# Fitting a nanobody to an acidic ferredoxin reductase surface

How does a binder grip a surface where acidic side chains lie beside hydrophobic patches and exposed backbone? Covering the patches releases water, but each polar group buried along the way needs a new partner. That is the problem posed by this site on the ferredoxin reductase component of 3-ketosteroid-9-alpha-monooxygenase from Mycobacteriaceae.

Target sequence: MPEAGECAAVQTGVEAATVEVDVDGARHRLPWPRDQSLVDTMLDAGIDVPHSCREGHCGSCVATLTSGEVYMGSCDILEPHDRADGLILGCQARPVTPEVHVEF

Starting nanobody: ELQLVESGGGLVQAGGSLTVSCAASGFTFFLRTMGWSRQAPGKERELVAAINHLGNIDYADTVKGRFTISRDNAKNTLYLQMNSLKPEDTAMYYCAATRRPSTNMRLEAFDYWGQGTQVTVSG

Predicted starting complex, target first:
């Protein structure tokens, strides 16, 4: 099972990745630039995604990382058990691996 | 450690009301879909109500209009307010939580369970 990405630390990831996102029963495959959050990437592609504050504290953007790795600038609301369960914050996540799978 | 601890069960007369509560710890409560299930002797466990992290609620047809699920994210507590209780509502009531965020509020989506609290409705 993939674990949630690291918090509070910027890591060197790939320049661009591919993300497959499952949301509302549909699967989308998107180019995901290293310097863009998952939520912003989805919104730029015209995909409706749960979000509210975009700052990592409200939890509306929570999703499950099912494959690959991400890092997050702020994920203090995630406890270790949440990270072990694969929870990530879509508004904070950036890709680490070339391919990433996420489920909303 | 992840824990779900139910309380508030008891004996109540038919037509009466009762609130059961579930205290949650060891995970980020407001990020999870929470729910109540129940199991009467000799019957399979059934999902009674569920509420996800976005506030969307689903109820079993047998309790719609009589039961209200709610959550207090500041207190990490899930509630089930039960009104117009019937003898057939007699069961052990279990608090439940999902491992992942989920829009499908079915019994099989819940991974974590409490020990239960007994509700007995006498006619």

All structures and binding outcomes here are computed predictions, not experimental measurements. Numbering runs sequentially along each chain, without an antibody scheme. Each design is made from, and compared with, the template: the best design so far, initially the starting nanobody.

## Design 1: R99N and A109E

Problem: In the binder's CDR3 loop, Arg99 forms a salt bridge with target Asp85, while Ala109 has no lasting contact. What do R99N and A109E do?

Solution: Predicted affinity increases, and both edits enter the template. Asn99 hydrogen-bonds to the backbone of target Asp85 and, through its own backbone, to target Thr64. Glu109 lies near the like-charged target Glu103, so Asn99 seems the likelier contributor, though neither edit is isolated.

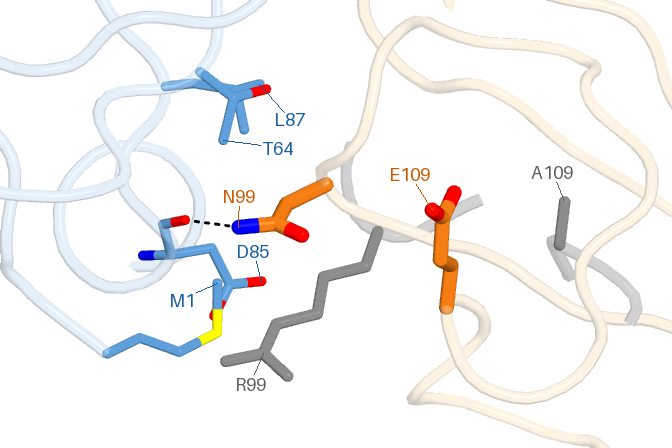
R99N and A109E near target Thr64, Asp85 and Leu87, with old side chains gray, new ones orange and target residues blue. The close-ups each come from a single predicted structure, whose polar contacts are dashed; some don't hold up in repeat predictions, and the text doesn't count them.

## Design 2: R32K and N99F

Problem: Arg32 in CDR1 pairs with target Asp82 and Asp85 and rests on Leu87; binder Asn99 bonds to target Thr64 and Asp85. How do lysine and phenylalanine compare?

Solution: Computed binding goes down. Lys32 keeps only the bridge to target Asp82, and Phe99 merely grazes Asp85. Lysine's compact charged tip probably cannot span both carboxylates as arginine does.

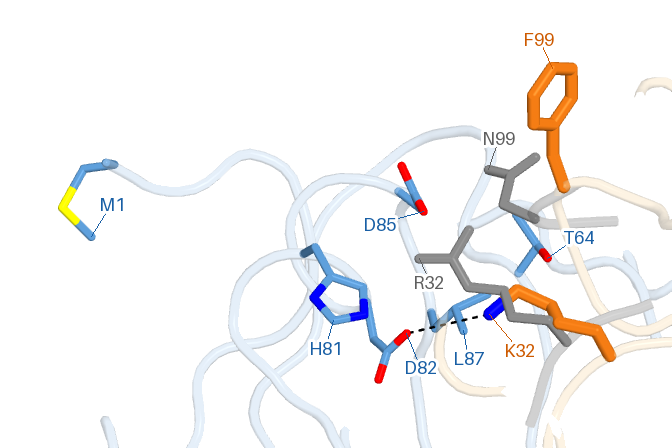
R32K and N99F beside target Thr64, Asp82, Asp85 and Leu87.

## Design 3: F30I and R32L

Problem: In CDR1, Phe30 leans on target Ile77, and Arg32 bridges the target's aspartates. What happens when both become aliphatic?

Solution: Predicted affinity decreases sharply, and no reliable binding pose emerges. Leucine cannot form salt bridges, a plausible cause, although losing the phenylalanine ring may also matter.

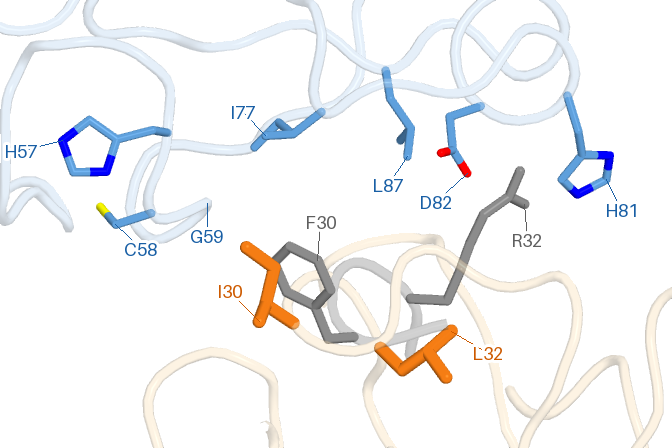
F30I and R32L with target Gly59, Ile77, Asp82 and Leu87.

## Design 4: R32N and N99F

Problem: Binder Arg32, partner of target Asp82 and Asp85, becomes asparagine, while binder Asn99, bonded to target Thr64 and Asp85, becomes phenylalanine. What follows?

Solution: The pair is predicted to be severely damaging, leaving the nanobody's placement uncertain. Design 2 differs only in having lysine at position 32 and loses less, which suggests that positive charge matters there.

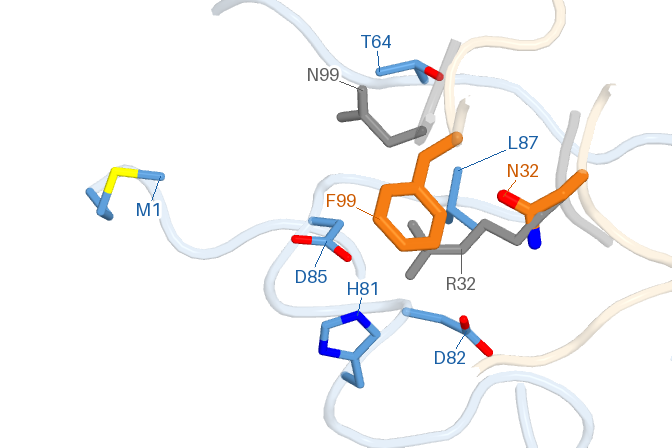
R32N and N99F near target Thr64, Asp82 and Asp85.

## Design 5: L54R and Y112M

Problem: Leu54 in CDR2 touches target Pro50 and Ser60, and Tyr112 in CDR3 hydrogen-bonds to target His81 and Asp85. How do L54R and Y112M fare?

Solution: Computed binding goes down. Arg54 retains only target Pro50, Met112 finds no steady partner, and CDR1 loses bonds to target Ile77 and Asp82. Tyrosine may help brace that neighbouring loop, but either edit could be responsible.

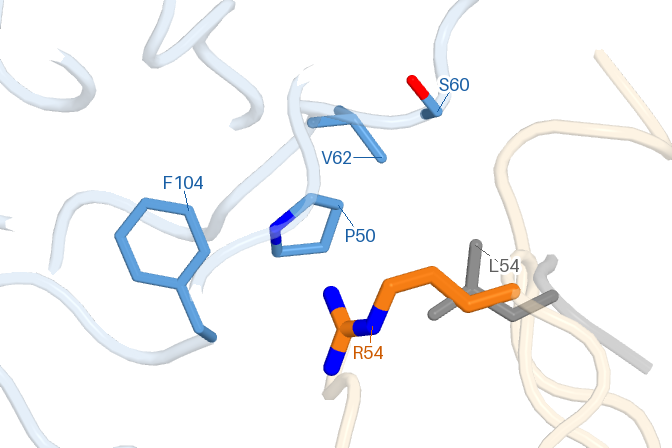
L54R among target Pro50, Ser60, Val62 and Phe104.

## Design 6: L54G and Y112F

Problem: Binder Leu54, against target Pro50 and Ser60, becomes glycine; binder Tyr112, bonded to target His81 and Asp85, becomes phenylalanine. What is the effect?

Solution: Predicted affinity decreases greatly, with no dependable pose to inspect. Phenylalanine lacks the bonding hydroxyl, while glycine removes packing and loosens the backbone, so both ends of the interface may suffer.

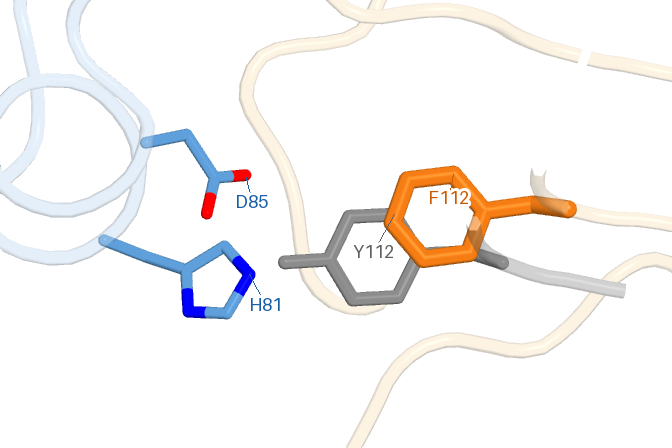
Y112F beside target His81 and Asp85.

## Design 7: M34V and P101S

Problem: Met34 in CDR1 makes no lasting target contact, and Pro101 in CDR3 lies against target Glu103 and Phe104. What comes of valine and serine here?

Solution: Computed binding goes up, and this becomes the template. Ser101 nestles against target Val62 and Ala63 and hydrogen-bonds with Thr64 and the Glu103 backbone. A small hydroxyl side chain plausibly suits these strands, even though binder Asn99 loses its hydrogen bonds. Val34 stays off the interface but could act indirectly.

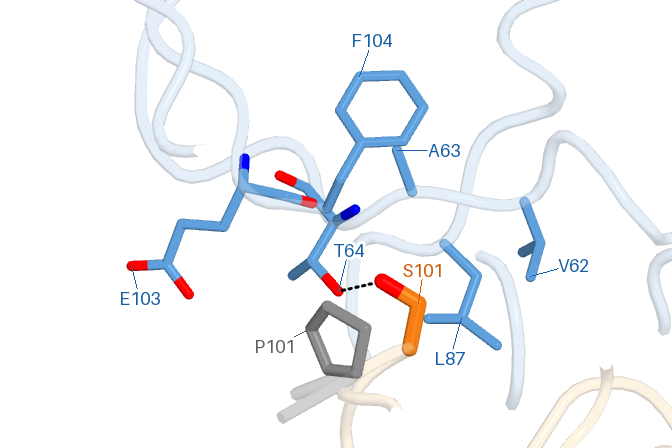
P101S with target Val62, Ala63, Thr64 and Glu103.

## Design 8: N99R and S101P

Problem: Binder Asn99 now only brushes target Asp85, while Ser101 bonds to target Thr64 and Glu103. What if both return to their starting identities?

Solution: The reversal is predicted to be tolerated, with binding about level, and the template stays. Arg99 rests on target Asp85, Pro101 covers target Val62, Ala63 and Leu87, and binder Gly26 gains a backbone bond to target His81. These contacts may offset serine's lost bonds.

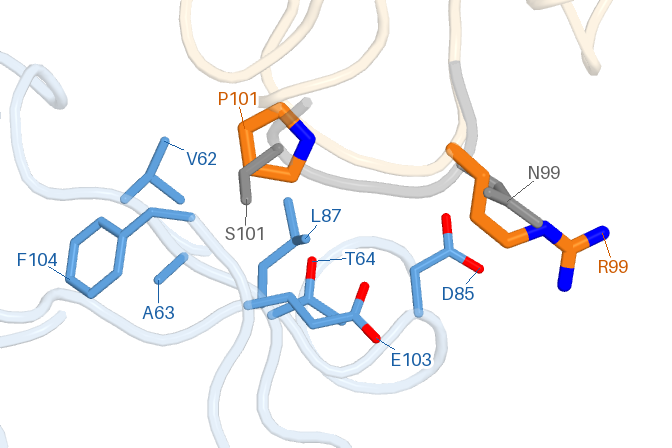
N99R and S101P near target Val62, Thr64, Asp85 and Leu87.

## Design 9: H53R and S101P

Problem: His53 in CDR2 sits against target Ser60 and Val62. What does arginine do there, alongside proline in place of Ser101, the partner of target Thr64?

Solution: Computed binding goes down steeply. Arg53 bonds to the backbone of target Ser60 and still touches Val62, while Pro101 packs without hydrogen bonds. CDR1 loses its hydrophobic contact from Leu31 to target Ile77, so the longer arginine may shift the fit.

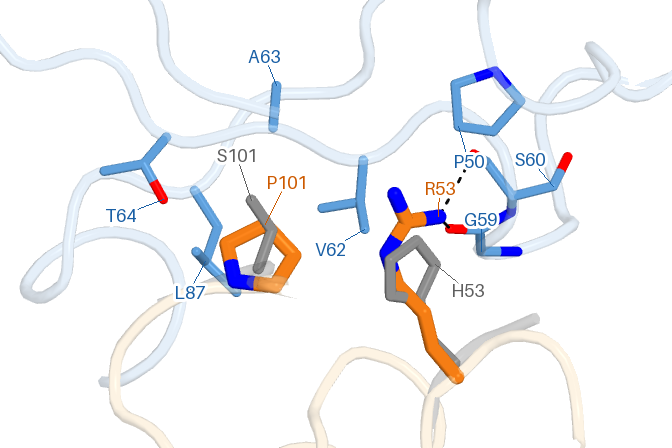
H53R and S101P with target Ser60, Val62, Thr64 and Leu87.

## Design 10: F29L and R100T

Problem: Phe29 in CDR1 has no steady target partner; Arg100 in CDR3 touches target Thr64 and forms a salt bridge with Glu103. How do leucine and threonine perform?

Solution: The edits are predicted to be advantageous, and both join the template. Thr100 keeps the contact with target Thr64 without the salt bridge, and Leu29 remains off the interface. The contacts do not explain the gain.

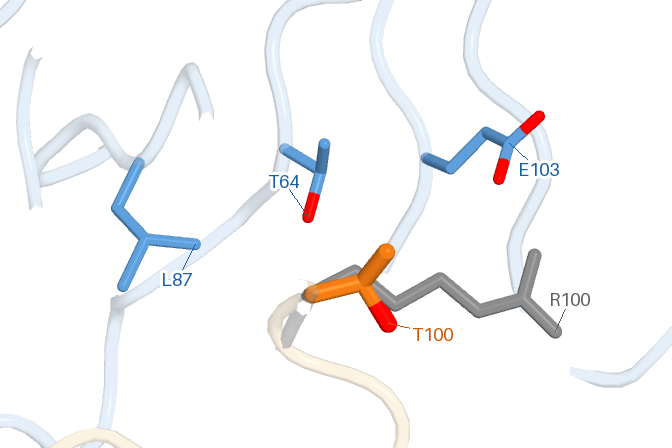
R100T beside target Thr64, Leu87 and Glu103.

## Design 11: L31N and N99R

Problem: Leu31 in CDR1 lies on target Gly59 and Ile77, and binder Asn99 skims target Asp85 and Leu87. What do L31N and N99R bring?

Solution: Predicted affinity decreases markedly. Asn31 bonds to the backbone of target Ile77, binder Thr28 loses its own bond there, and Arg99 meets target Asp85. Since N99R is part of a tolerated pair in design 8, lost hydrophobic packing at position 31 is the likelier cause.

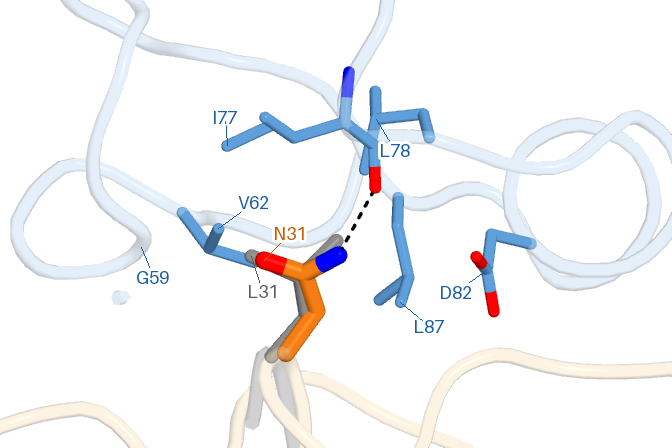
L31N near target Gly59, Val62 and Ile77.

## Design 12: G26Y and H53Y

Problem: Gly26 in CDR1 shares a backbone bond with target His81. Binder His53 bonds to the backbone of target Gly59 and touches Ser60 and Val62. What if both become tyrosine?

Solution: Computed binding goes down. Tyr26 preserves its backbone bond, but Tyr53 bonds to target Val62 instead of Gly59, and binder Leu54 leaves target Ser60. The larger ring may crowd CDR2.

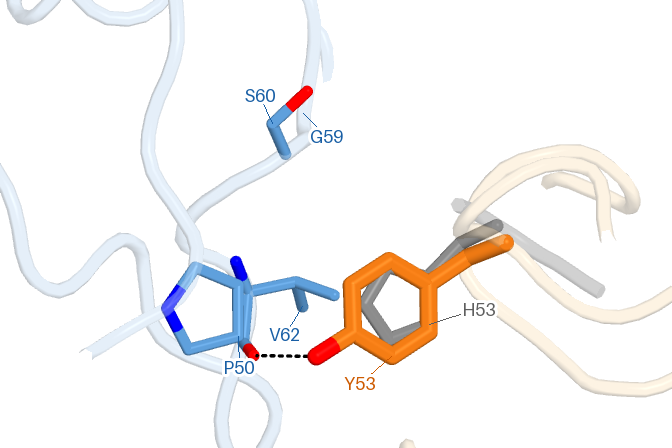
H53Y among target Pro50, Gly59, Ser60 and Val62.

## Design 13: F30N and S101N

Problem: Binder Phe30 contacts target Ile77, and binder Ser101 bonds to target Thor64 and Glu103. How does asparagine serve at both positions?

Solution: The change is predicted to be damaging. Asn30 only grazes target Gly59; Asn101 bonds to target Val62 and Thr64 but misses Glu103. Reduced hydrophobic cover and altered hydrogen bonding could each contribute.

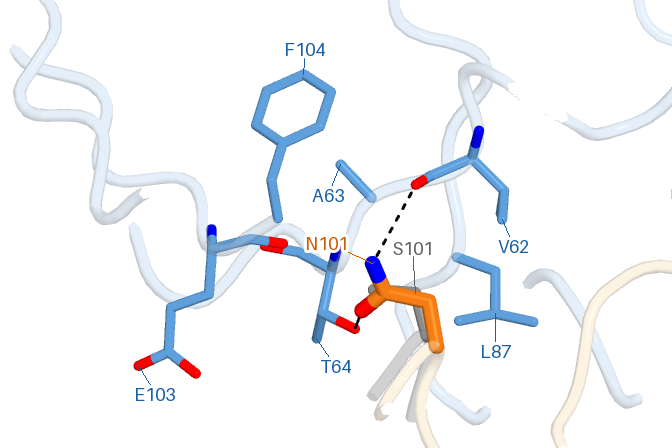
S101N with target Val62, Ala63, Thr64 and Glu103.

## Design 14: S101P and E109A

Problem: In CDR3, Ser101 bonds to the target's strands, whereas Glu109 has no lasting contact. What does restoring proline and alanine do?

Solution: Predicted affinity decreases. Pro101 rests on target Val62, Ala63 and Leu87, and Ala109 finds no steady partner. Proline has neither a hydroxyl nor a backbone NH, which probably costs it here.

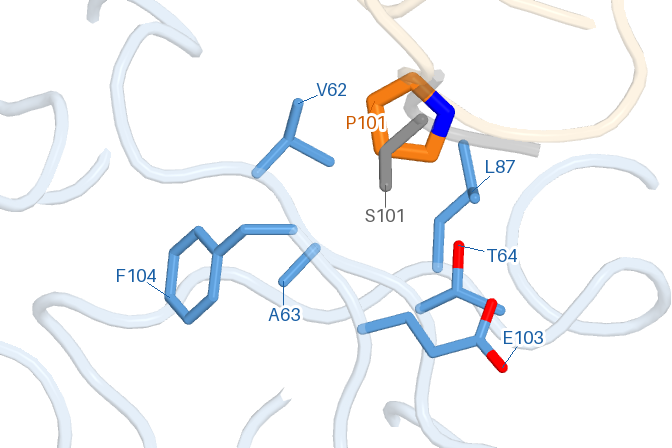
S101P against target Val62, Ala63, Thr64 and Leu87.

## Design 15: G26Q and F27I

Problem: In CDR1, Gly26 bonds to the backbone of target His81, and Phe27 lightly brushes target Glu79, His81 and Asp82. What follows from glutamine and isoleucine?

Solution: Computed binding is essentially unchanged, so the template stays. Gln26 keeps the backbone bond, which needs no particular side chain, and Ile27 settles against target His81. This edge appears permissive.

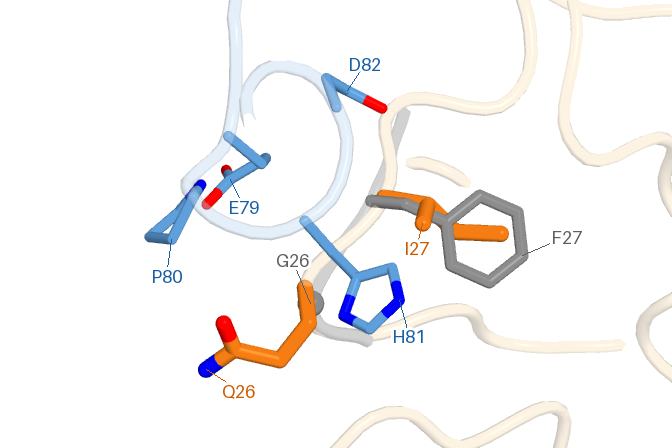
G26Q and F27I beside target Glu79, Pro80, His81 and Asp82.

## Design 16: N52D and S101P

Problem: Asn52 in CDR2 lacks a steady target contact, while binder Ser101 bonds to target Thr64 and Glu103. How do aspartate and proline fare?

Solution: Computed binding goes down. Asp52 also lacks a partner, Pro101 offers only packing, and binder Thr100 leaves target Thr64. Serine's missing bonds are a likely reason, though extra negative charge could also hurt against an acidic target.

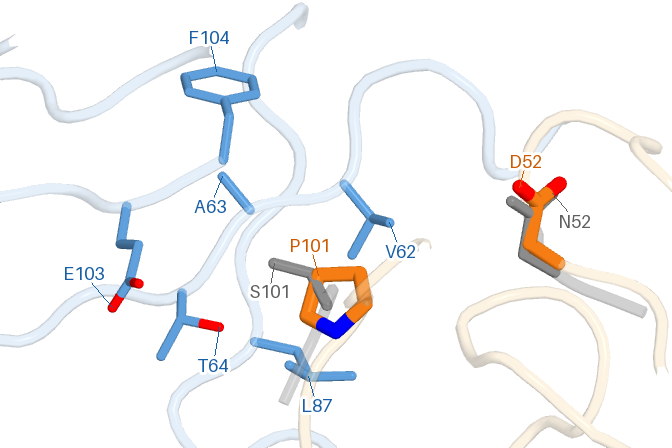
N52D and S101P with target Val62, Thr64, Leu87 and Glu103.

## Design 17: L31W and H53M

Problem: Binder Leu31 covers target Gly59 and Ile77, and binder His53 engages target Gly59, Ser60 and Val62. What do tryptophan and methionine do?

Solution: Predicted affinity decreases drastically, and the complex cannot be modelled with confidence. Tryptophan may be too bulky for leucine's space, and methionine cannot reproduce histidine's hydrogen bond.

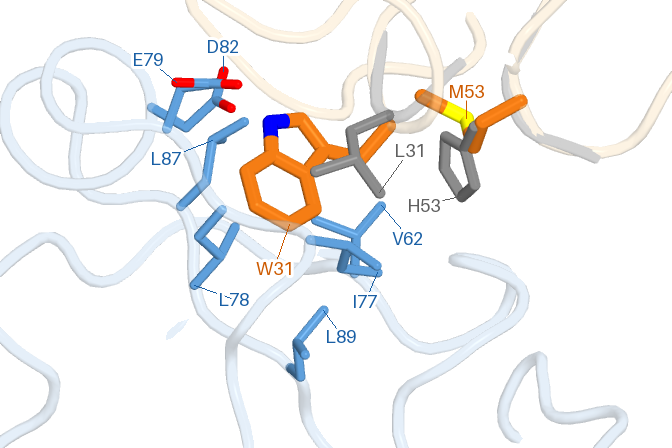
L31W and H53M laid onto the template's pose, near target Val62, Ile77 and Leu87.

## Design 18: F30R and S101P

Problem: Binder Phe30, on target Ile77, becomes arginine; binder Ser101, bonded to target Thr64 and Glu103, becomes proline. What results?

Solution: The combination is predicted to be strongly damaging. Arg30 still touches target Ile77, and Pro101 again trades hydrogen bonds for packing. The loss exceeds those of designs 14 and 16, perhaps because a charge sits poorly beside the hydrophobic isoleucine.

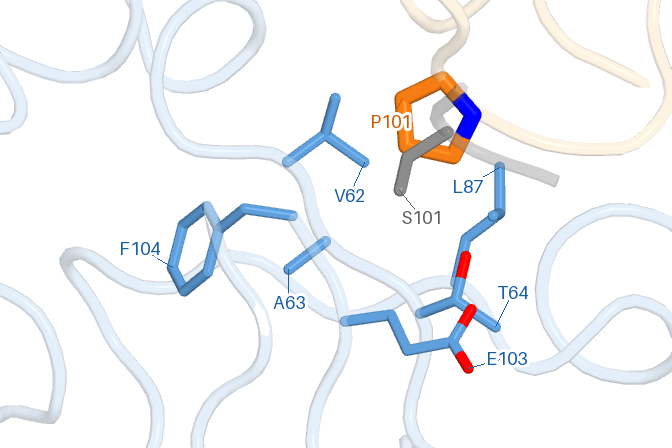
S101P near target Val62, Ala63, Thr64 and Leu87.

## Design 19: T28E and H53Y

Problem: Thr28 in CDR1 hydrogen-bonds to target Asp82 and the Ile77 backbone; binder His53 bonds to target Gly59. How do glutamate and tyrosine compare?

Solution: Computed binding goes down sharply. Of threonine's bonds, Glu28 keeps only the one from its backbone to target Asp82, and it presses against the like-charged Glu79. Tyr53 touches only target Val62. H53Y accompanies a smaller loss in design 12, so repulsion and lost bonds at position 28 probably add to the damage.

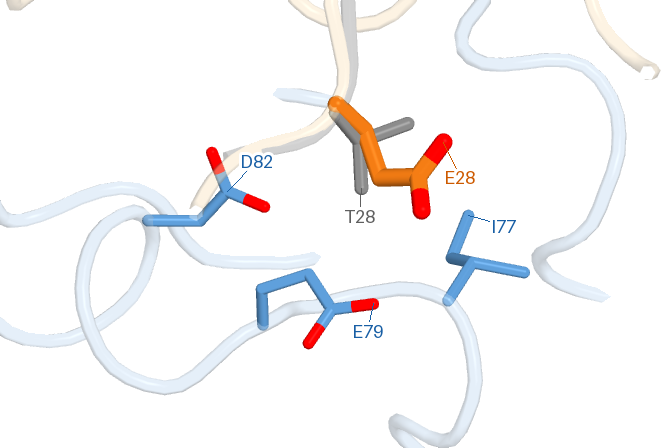
T28E beside target Ile77, Glu79 and Asp82.

## What this target wants from a binder

Design 10 is the overall best, carrying F29L, M34V, R99N, R100T, P101S and A109E. Its predicted binding is far better than the starting nanobody's, and its modelled interface is moderately confident.

Final sequence: ELQLVESGGGLVQAGGSLTVSCAASGFTLFLRTVGWSRQAPGKERELVAAINHLGNIDYADTVKGRFTISRDNAKNTLYLQMNSLKPEDTAMYYCAATNTSSTNMRLEEFDYWGQGTQVTVSG

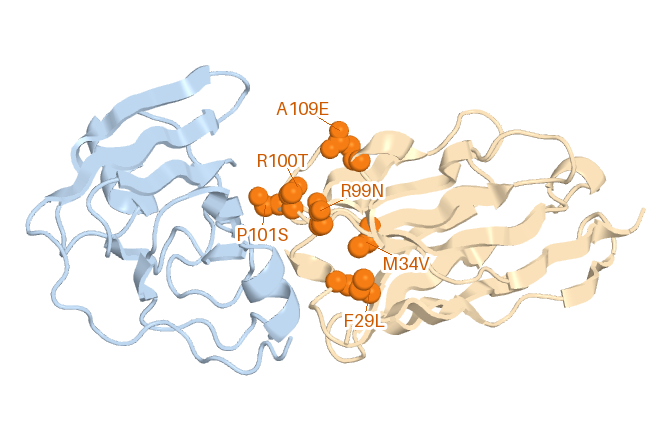
The final complex, with the target pale blue, the binder pale orange and side chains that differ from the start as orange spheres.

The predictions favor a CDR1 with arginine at 32 to span target Asp82 and Asp85, a small hydroxyl at 28, and hydrophobic Phe30 and Leu31 over target Ile77. In CDR2 they favor histidine at 53 and leucine at 54 around target Ser60. In CDR3 they favor Tyr112, bonding to target His81 and Asp85, and small polar residues at 100 and 101 beside target Thr64, although proline at 101 is tolerated in one pairing with Arg99. Binder positions 26 and 27 appear to allow variation.

Because the edits come in pairs, these preferences are largely inferences. The predictions argue against removing the charge at 32, placing an acid at 28, making 30 or 31 polar, or enlarging 31 or 53. Nor do they reward every salt bridge: on this acidic surface, they favor positive charge where it spans the aspartate pair, with close packing and hydrogen bonds elsewhere.